A nanobody against an RNA polymerase alpha subunit C-terminal domain

The target was an RNA polymerase alpha subunit C-terminal domain-containing protein from the Sinorhizobium/Ensifer group: MDTKLADLKLTPWLLDELNQLGYEVVGDMQHLPAEEMLRIPGMGGHCYRKIAKALEREPFPDVKKRVRR

The starting binder was a nanobody (VHH) of 125 residues: EVQLVESGGGLVQPGGSLRLSCAASGFDIRYYPMAWFRQAPGKEREGVSGILIALGSTYYADSVKGRFTISSDNAKNTVYLQMNSLRPEDTAVYYCARLRGGKFVTLSASSYAYWGKGTLVTVSS

Predicted starting complex, target first:
């Protein structure tokens, strides 16, 4: 939860967006479900998976019930 | 699109009560910090109360503690401000606002990105 988002090797543009939204460490996002995180501009599946792993959660719990790519 | 629509304002006598509603659309109110602000003529907007439902956080300006209560109905995607023991100095346009994100609620108006058009509350004899 104290892991810095800057340490997750996210794209620089996404990191800037997350910081502007008030997220600096992984724990700042712990209240967001997957669906809300994936709505963040520039949040792709690869970056989302890195964040979900740092939160120690199943990356796509609700998305698996809808559409598989 | 994020939209916030306030309602419930009106004229009330000192000591009276009103409940304001903020109907939100375009996002789920549970996951974003939200707050009520107010602005009296010739004054800056000031923070009144804030909430982040997902974390169970509520905040109140000192001037309204014990008189105002922030709450929500998640099924209606609506935030409320119950205002009791109203005073003439509570007269203002009340605004509902949302932060872009984060886990902390602030009563600083400059931090808020989305605003409703406001609802007028007048407390007078």
């Amino acid at each position: 939860m104290d892991t810095k988002l800057a340490d997750l090797k996210l794209t620089p543009w996404l990191l800037d967006e997350l910081n502007q939204l008030g997220y600096e460490v992984v724990g700042d996002m712990q209240h967001l479900p997957a669906e809300e995180m994936l709505r963040i501009p520039g949040m792709g599946g690869h970056c989302y998976r890195k964040i979900a792993k740092a939160l120690e959660r199943e990356p796509f719990p609700d998305v698996k019930k809808r559409v598989r790519r | 699109e994020v939209q916030l629509v306030e309602s419930g304002g009106g004229l009330v006598q000192p000591g009276g009560s009103l409940r304001l509603s903020c109907a939100a659309s375009g996002f789920d109110i549970r996951y974003y910090p939200m707050a009520w602000f107010r602005q009296a003529p010739g004054k800056e907007r000031e923070g009144v109360s804030g909430i982040l439902i997902a974390l169970g956080s509520t905040y109140y300006a000192d001037s309204v503690k014990g008189r105002f209560t922030i709450s929500s109905d998640n099924a209606k995607n609506t935030v409320y401000l119950q205002m009791n023991s109203l005073r003439p100095e509570d007269t203002a346009v009340y605004y509902c606002a949302r932060l872009r994100g984060g886990k902390f609620v602030t009563l600083s108006a400059s931090s808020y990105a989305y605003w409703g058009k406001g609802t007028l509350v007048t407390v007078s004899s």

The site comprised the target's Gln20, Leu21, Asp28 and Glu36, in helices, and Gly22, Tyr23, His31, Leu32 and Pro33, in loops. The nanobody reached it with all three binding loops: CDR1 lay against Pro33 and Glu36, CDR2 against His31, and CDR3 along Leu21, Tyr23, His31 and Asp28. Residues are numbered sequentially along each chain, not by an antibody scheme.

All structures and binding outcomes here were computed by structure prediction, not measured. Each design made replacements in the template, meaning the best binder up to that point, and was compared with it.

The first design was Gly101→Ala, in CDR3, where the glycine grazed the target's Leu21 and Tyr23. Predicted binding was sharply reduced, and no reliable pose emerged. The loop probably needed either the close approach or the unusual backbone angles that glycine allows.

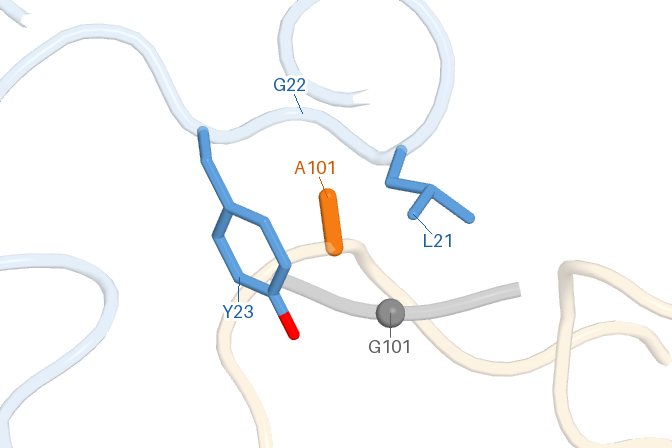
Gly101→Ala near target Leu21, Gly22 and Tyr23, with the old side chain gray, the new one orange and target residues blue. Only one of the repeated predictions is pictured each time, with dashes for its possible hydrogen bonds; only those that persist from model to model count as bonds in the text.

Next came Tyr31→His + Leu55→Tyr. The binder's Tyr31, in CDR1, rested on target Pro33 and Glu36, and Leu55, in CDR2, on target His31. This design scored below the template and could not be placed with confidence. A smaller ring at 31 or a bulkier one at 55 could have been responsible.

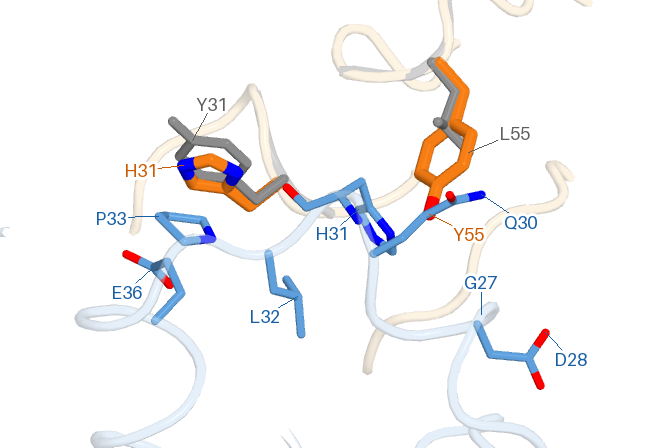
Tyr31→His + Leu55→Tyr, laid onto the template's pose, with target His31, Pro33 and Glu36.

Leu55→His changed only the leucine lying against target His31. The result was expected to be a weaker binder, and its pose was uncertain. A polar ring may have fitted against the target histidine less well than an aliphatic side chain.

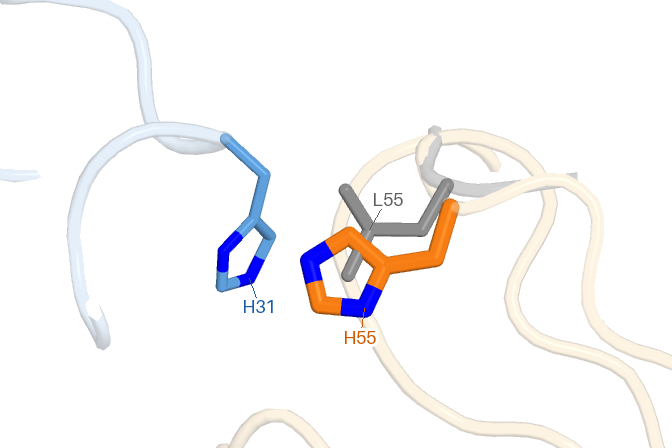
Leu55→His beside target His31.

Tyr32→Arg replaced the CDR1 tyrosine that hydrogen-bonded to target Glu36. It scored far below the template, with no dependable pose. Arginine could in principle pair with glutamate, but its flexible chain was probably a poor substitute for the shape of an aromatic ring.

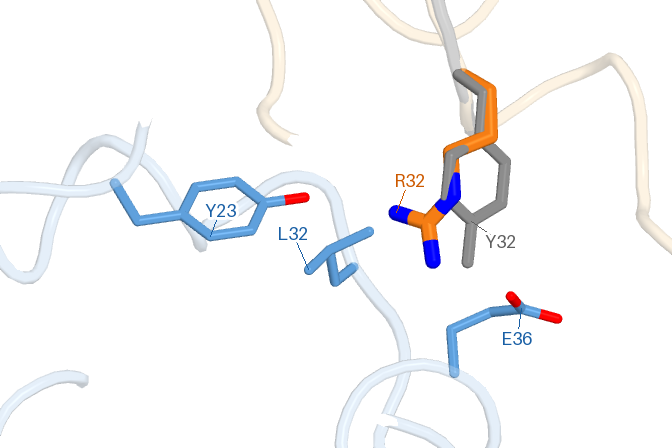
Tyr32→Arg, laid onto the template's pose, with target Tyr23, Leu32 and Glu36.

Tyr31→Lys + Tyr32→Val changed both tyrosines facing the target's Pro33 and Glu36 patch. Together they were expected to hurt binding badly, and the complex was left unresolved. Losing two rings plausibly stripped away much of the CDR1 surface, though their shares could not be separated.

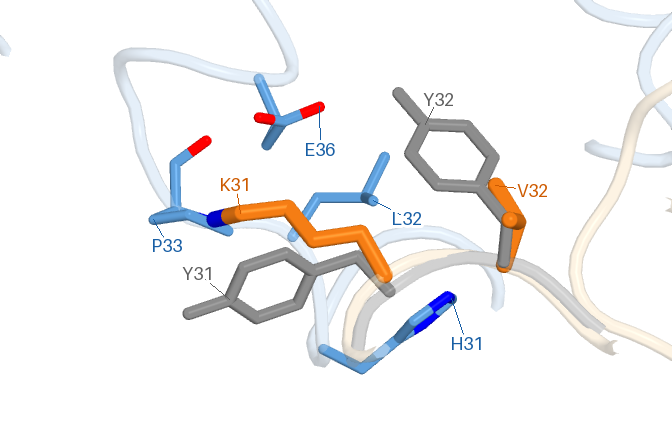
Tyr31→Lys + Tyr32→Val, laid onto the template's pose, with target His31, Leu32, Pro33 and Glu36.

In Leu55→Val + Lys103→Pro, the leucine had touched target His31, and the CDR3 lysine had lain against target Asp28 and formed a salt bridge with it. Predicted binding improved, and this design became the template. Val55 still met His31, and Pro103 packed against Asp28 without any salt bridge. Proline may have stiffened the loop in a useful shape, or the compact valine may have fitted better; neither was tested alone.

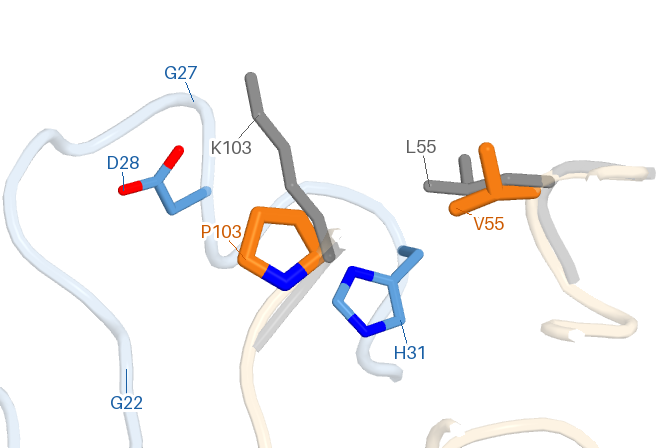
Leu55→Val + Lys103→Pro with target Gly22, Gly27, Asp28 and His31.

Gly102→Leu altered a CDR3 residue whose backbone hydrogen-bonded to the backbone of target Leu21 and to Tyr23. The design was expected to be a much weaker binder and had no convincing pose. Backbone hydrogen bonds require the chains to lie close, which probably left no room for a side chain.

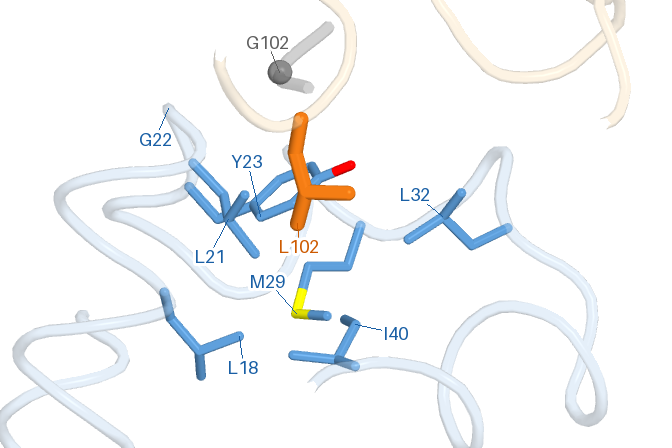
Gly102→Leu, laid onto the template's pose, with target Leu21, Gly22, Tyr23 and Leu32.

Tyr31→Ser shortened the binder side chain that covered target Pro33 and Glu36. Predicted binding fell steeply, and no trustworthy pose remained. Serine kept a hydroxyl but lacked the ring, suggesting that the broad face of tyrosine mattered. Aromatic rings often stack well on proline.

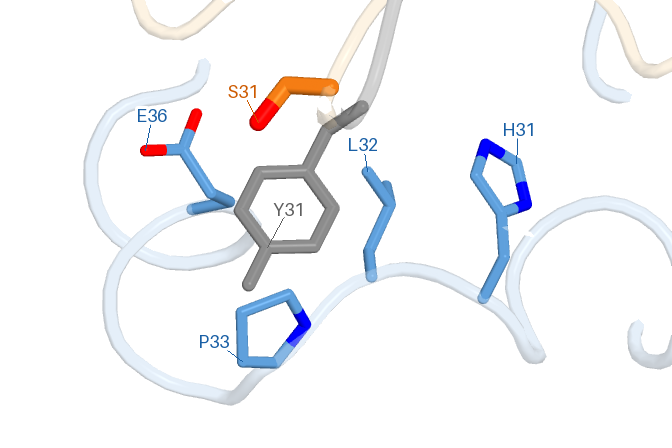
Tyr31→Ser, laid onto the template's pose, with target His31, Leu32, Pro33 and Glu36.

Tyr32→Ile replaced the binder's hydrogen-bond partner for target Glu36. This design scored far below the template and gave no reliable arrangement. Hydrophobicity alone was apparently insufficient, perhaps because a branched side chain could not fill the space of a flat ring.

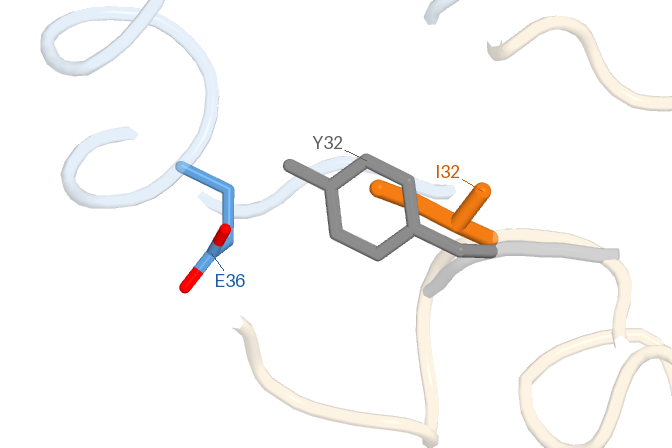
Tyr32→Ile beside target Glu36.

Tyr32→Ala + Gly102→Arg changed the tyrosine bonded to target Glu36 and the glycine bonded to Leu21 and Tyr23. Predicted binding was greatly reduced, with the pose in doubt. Other replacements at each position had already hurt on their own, so both the missing ring and crowding at 102 were plausible causes.

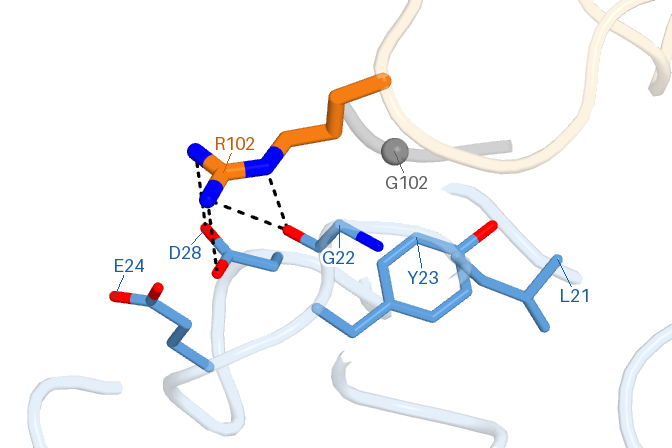
The Gly102→Arg replacement with target Leu21, Gly22, Tyr23, Glu24 and Asp28.

Tyr31→His + Phe104→His involved the tyrosine on target Pro33 and Glu36 and a CDR3 phenylalanine that only brushed target Asp28. The pair was expected to hurt considerably, and no confident placement was found. The tyrosine had the larger role at the interface, making its loss the likelier cause, although this was not isolated.

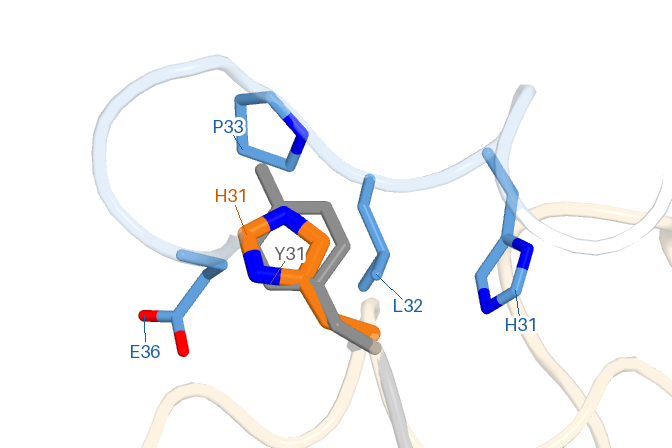
The Tyr31→His replacement with target His31, Leu32, Pro33 and Glu36.

Pro103→Leu exchanged the proline resting on target Asp28. The outcome was a much weaker predicted binder without a settled pose. Leucine offered neither the backbone restraint of proline nor the charge of the original lysine, and it may have put too much nonpolar bulk beside the aspartate.

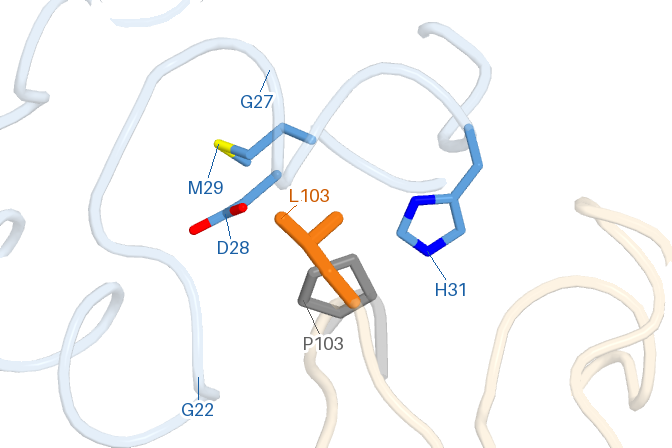
Pro103→Leu, laid onto the template's pose, with target Gly22, Asp28 and His31.

Tyr32→Pro + Gly101→Asp followed. The tyrosine bonded to target Glu36, and in this template Gly101 made a backbone-to-backbone hydrogen bond with target Leu21. The design scored below the template. It took a different pose, in which Pro32 had no consistent contact and Asp101 packed against and hydrogen-bonded to target His31. That new bond apparently did not make up for the arrangement that was lost.

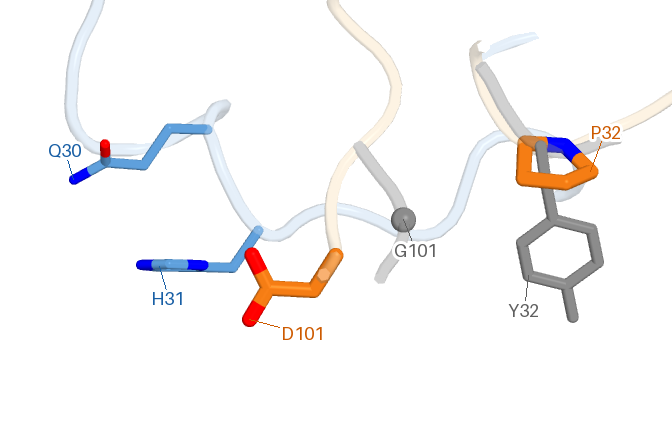
Tyr32→Pro + Gly101→Asp with target Gln30 and His31, the template laid onto the new pose.

Arg100→Lys + Pro103→Phe changed CDR3 residues lying on target Leu21 and Asp28, respectively. Predicted binding dropped a long way, and the pose was unreliable. Given the result with leucine at 103, the large nonpolar phenylalanine was the stronger suspect, and little could be concluded about lysine at 100.

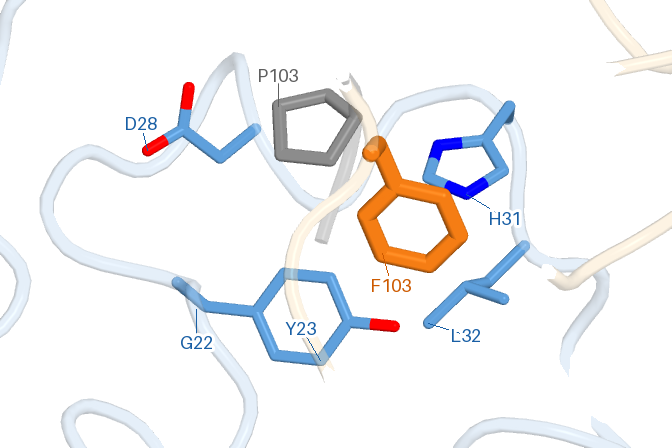
The Pro103→Phe replacement, laid onto the template's pose, with target Tyr23, Asp28 and His31.

Asp28→Asn concerned the binder's own Asp28, in CDR1, which made only a glancing contact with target Glu36. It scored far below the template and yielded no secure pose. Removing a negative charge near a glutamate would ordinarily seem favorable, so the contacts did not explain this result.

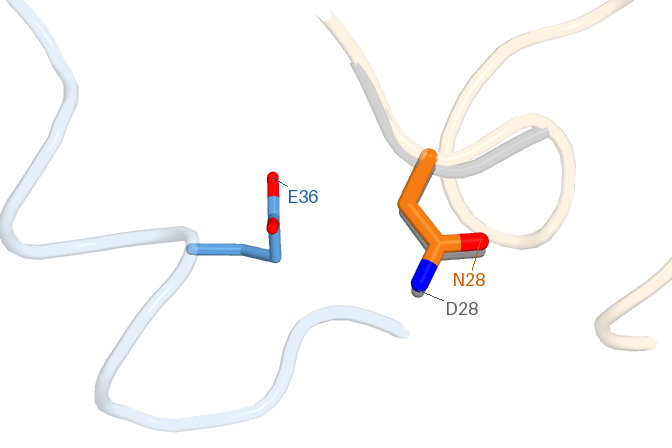
Binder Asp28→Asn, laid onto the template's pose, with target Glu36.

In Tyr31→His + Leu52→Ile, the tyrosine had covered target Pro33 and Glu36, and the CDR2 leucine had leaned on target His31. The design was expected to bind much more weakly, and its position was uncertain. Every design with histidine at binder position 31 had now lost ground, which pointed to that replacement without clearing isoleucine.

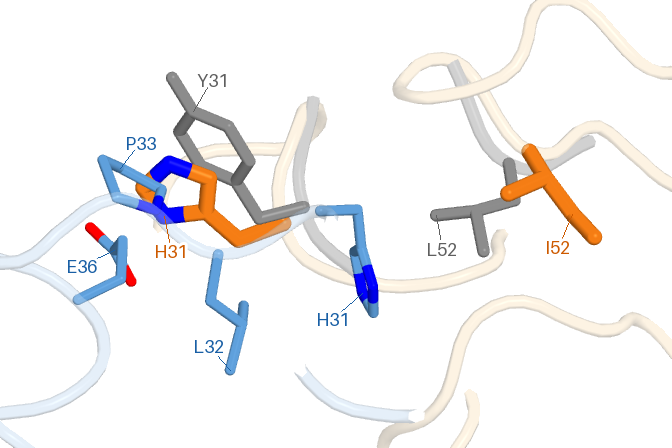
Tyr31→His + Leu52→Ile, laid onto the template's pose, with target His31, Leu32, Pro33 and Glu36.

Phe104→Lys replaced the phenylalanine at the fringe of target Asp28. This was expected to help, and the design became the template. Lys104 made no persistent contact with the target, so no direct interaction accounted for the gain. Lysine may have suited an exposed position better, or added a loose attraction to the nearby aspartate.

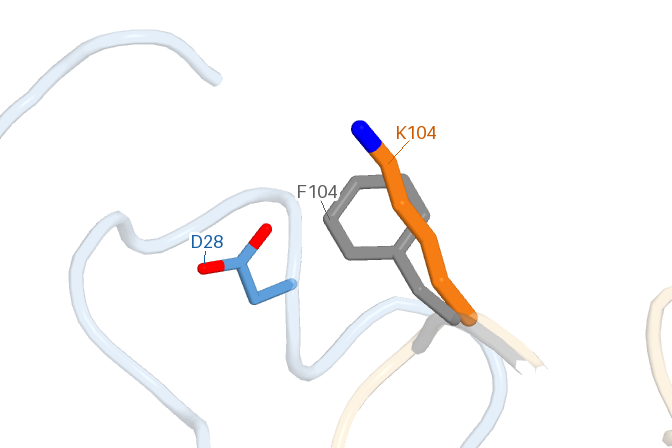
Phe104→Lys near target Asp28.

Tyr32→Phe + Arg100→Lys changed the tyrosine hydrogen-bonded to target Glu36 and the arginine lying on target Leu21. The design scored above the template and took its place. Phe32 only skimmed Glu36, while Lys100 kept the contact with Leu21. The hydroxyl's hydrogen bond was thus dispensable in this combination, suggesting that the ring was what the other replacements at 32 had lacked. Which of the two changes brought the gain was not established.

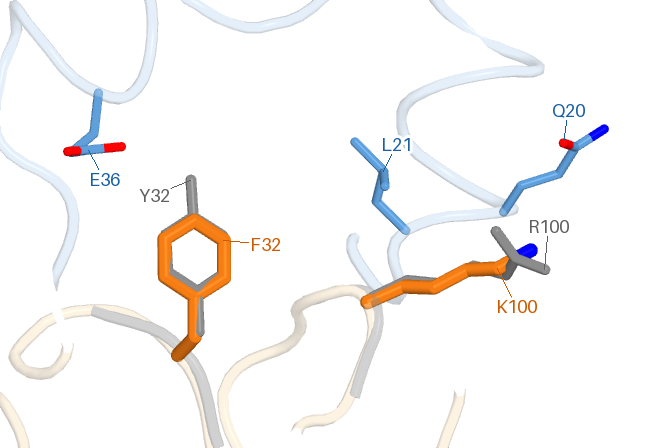
Tyr32→Phe + Arg100→Lys with target Gln20, Leu21 and Glu36.

That design was the best overall, carrying Tyr32→Phe + Leu55→Val + Arg100→Lys + Lys103→Pro + Phe104→Lys. It was expected to be a much stronger binder than the starting nanobody, although confidence in its modelled interface was only moderate.

Its sequence was: EVQLVESGGGLVQPGGSLRLSCAASGFDIRYFPMAWFRQAPGKEREGVSGILIAVGSTYYADSVKGRFTISSDNAKNTVYLQMNSLRPEDTAVYYCARLKGGPKVTLSASSYAYWGKGTLVTVSS

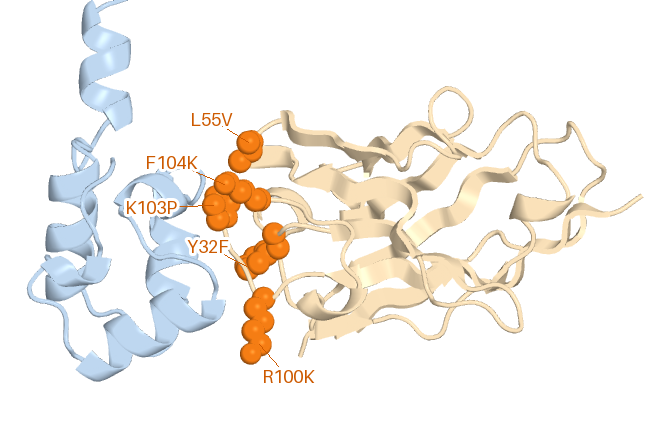
The whole final complex, with the target pale blue, the binder pale orange and side chains that differ from the start as orange spheres.

For this target, the predictions favored a CDR3 whose backbone lay close against the site. Gly101 and Gly102 hydrogen-bonded to the backbone of target Leu21, Gly102 also bonded to Tyr23, and every design that gave either a side chain scored lower. Beside them, lysine or arginine at 100 could pack on Leu21. The best design set proline at 103 against target Asp28, where leucine and phenylalanine were to be avoided, and lysine was preferred to phenylalanine at the peripheral position 104.

In CDR1, the predictions favored two aromatic rings: tyrosine at 31 over target Pro33 and Glu36, and phenylalanine or tyrosine at 32. No design that put a smaller or charged residue at either position improved. The binder's Asp28 was better kept than changed to asparagine, despite its like charge near Glu36. In CDR2, the aliphatic Leu52, Ala54 and Val55 packed on target His31, and designs with a ring at 55 fared worse. Overall, the predictions favored close backbone contact and well-fitted side chains, and tolerated the loss of both a salt bridge and a side-chain hydrogen bond.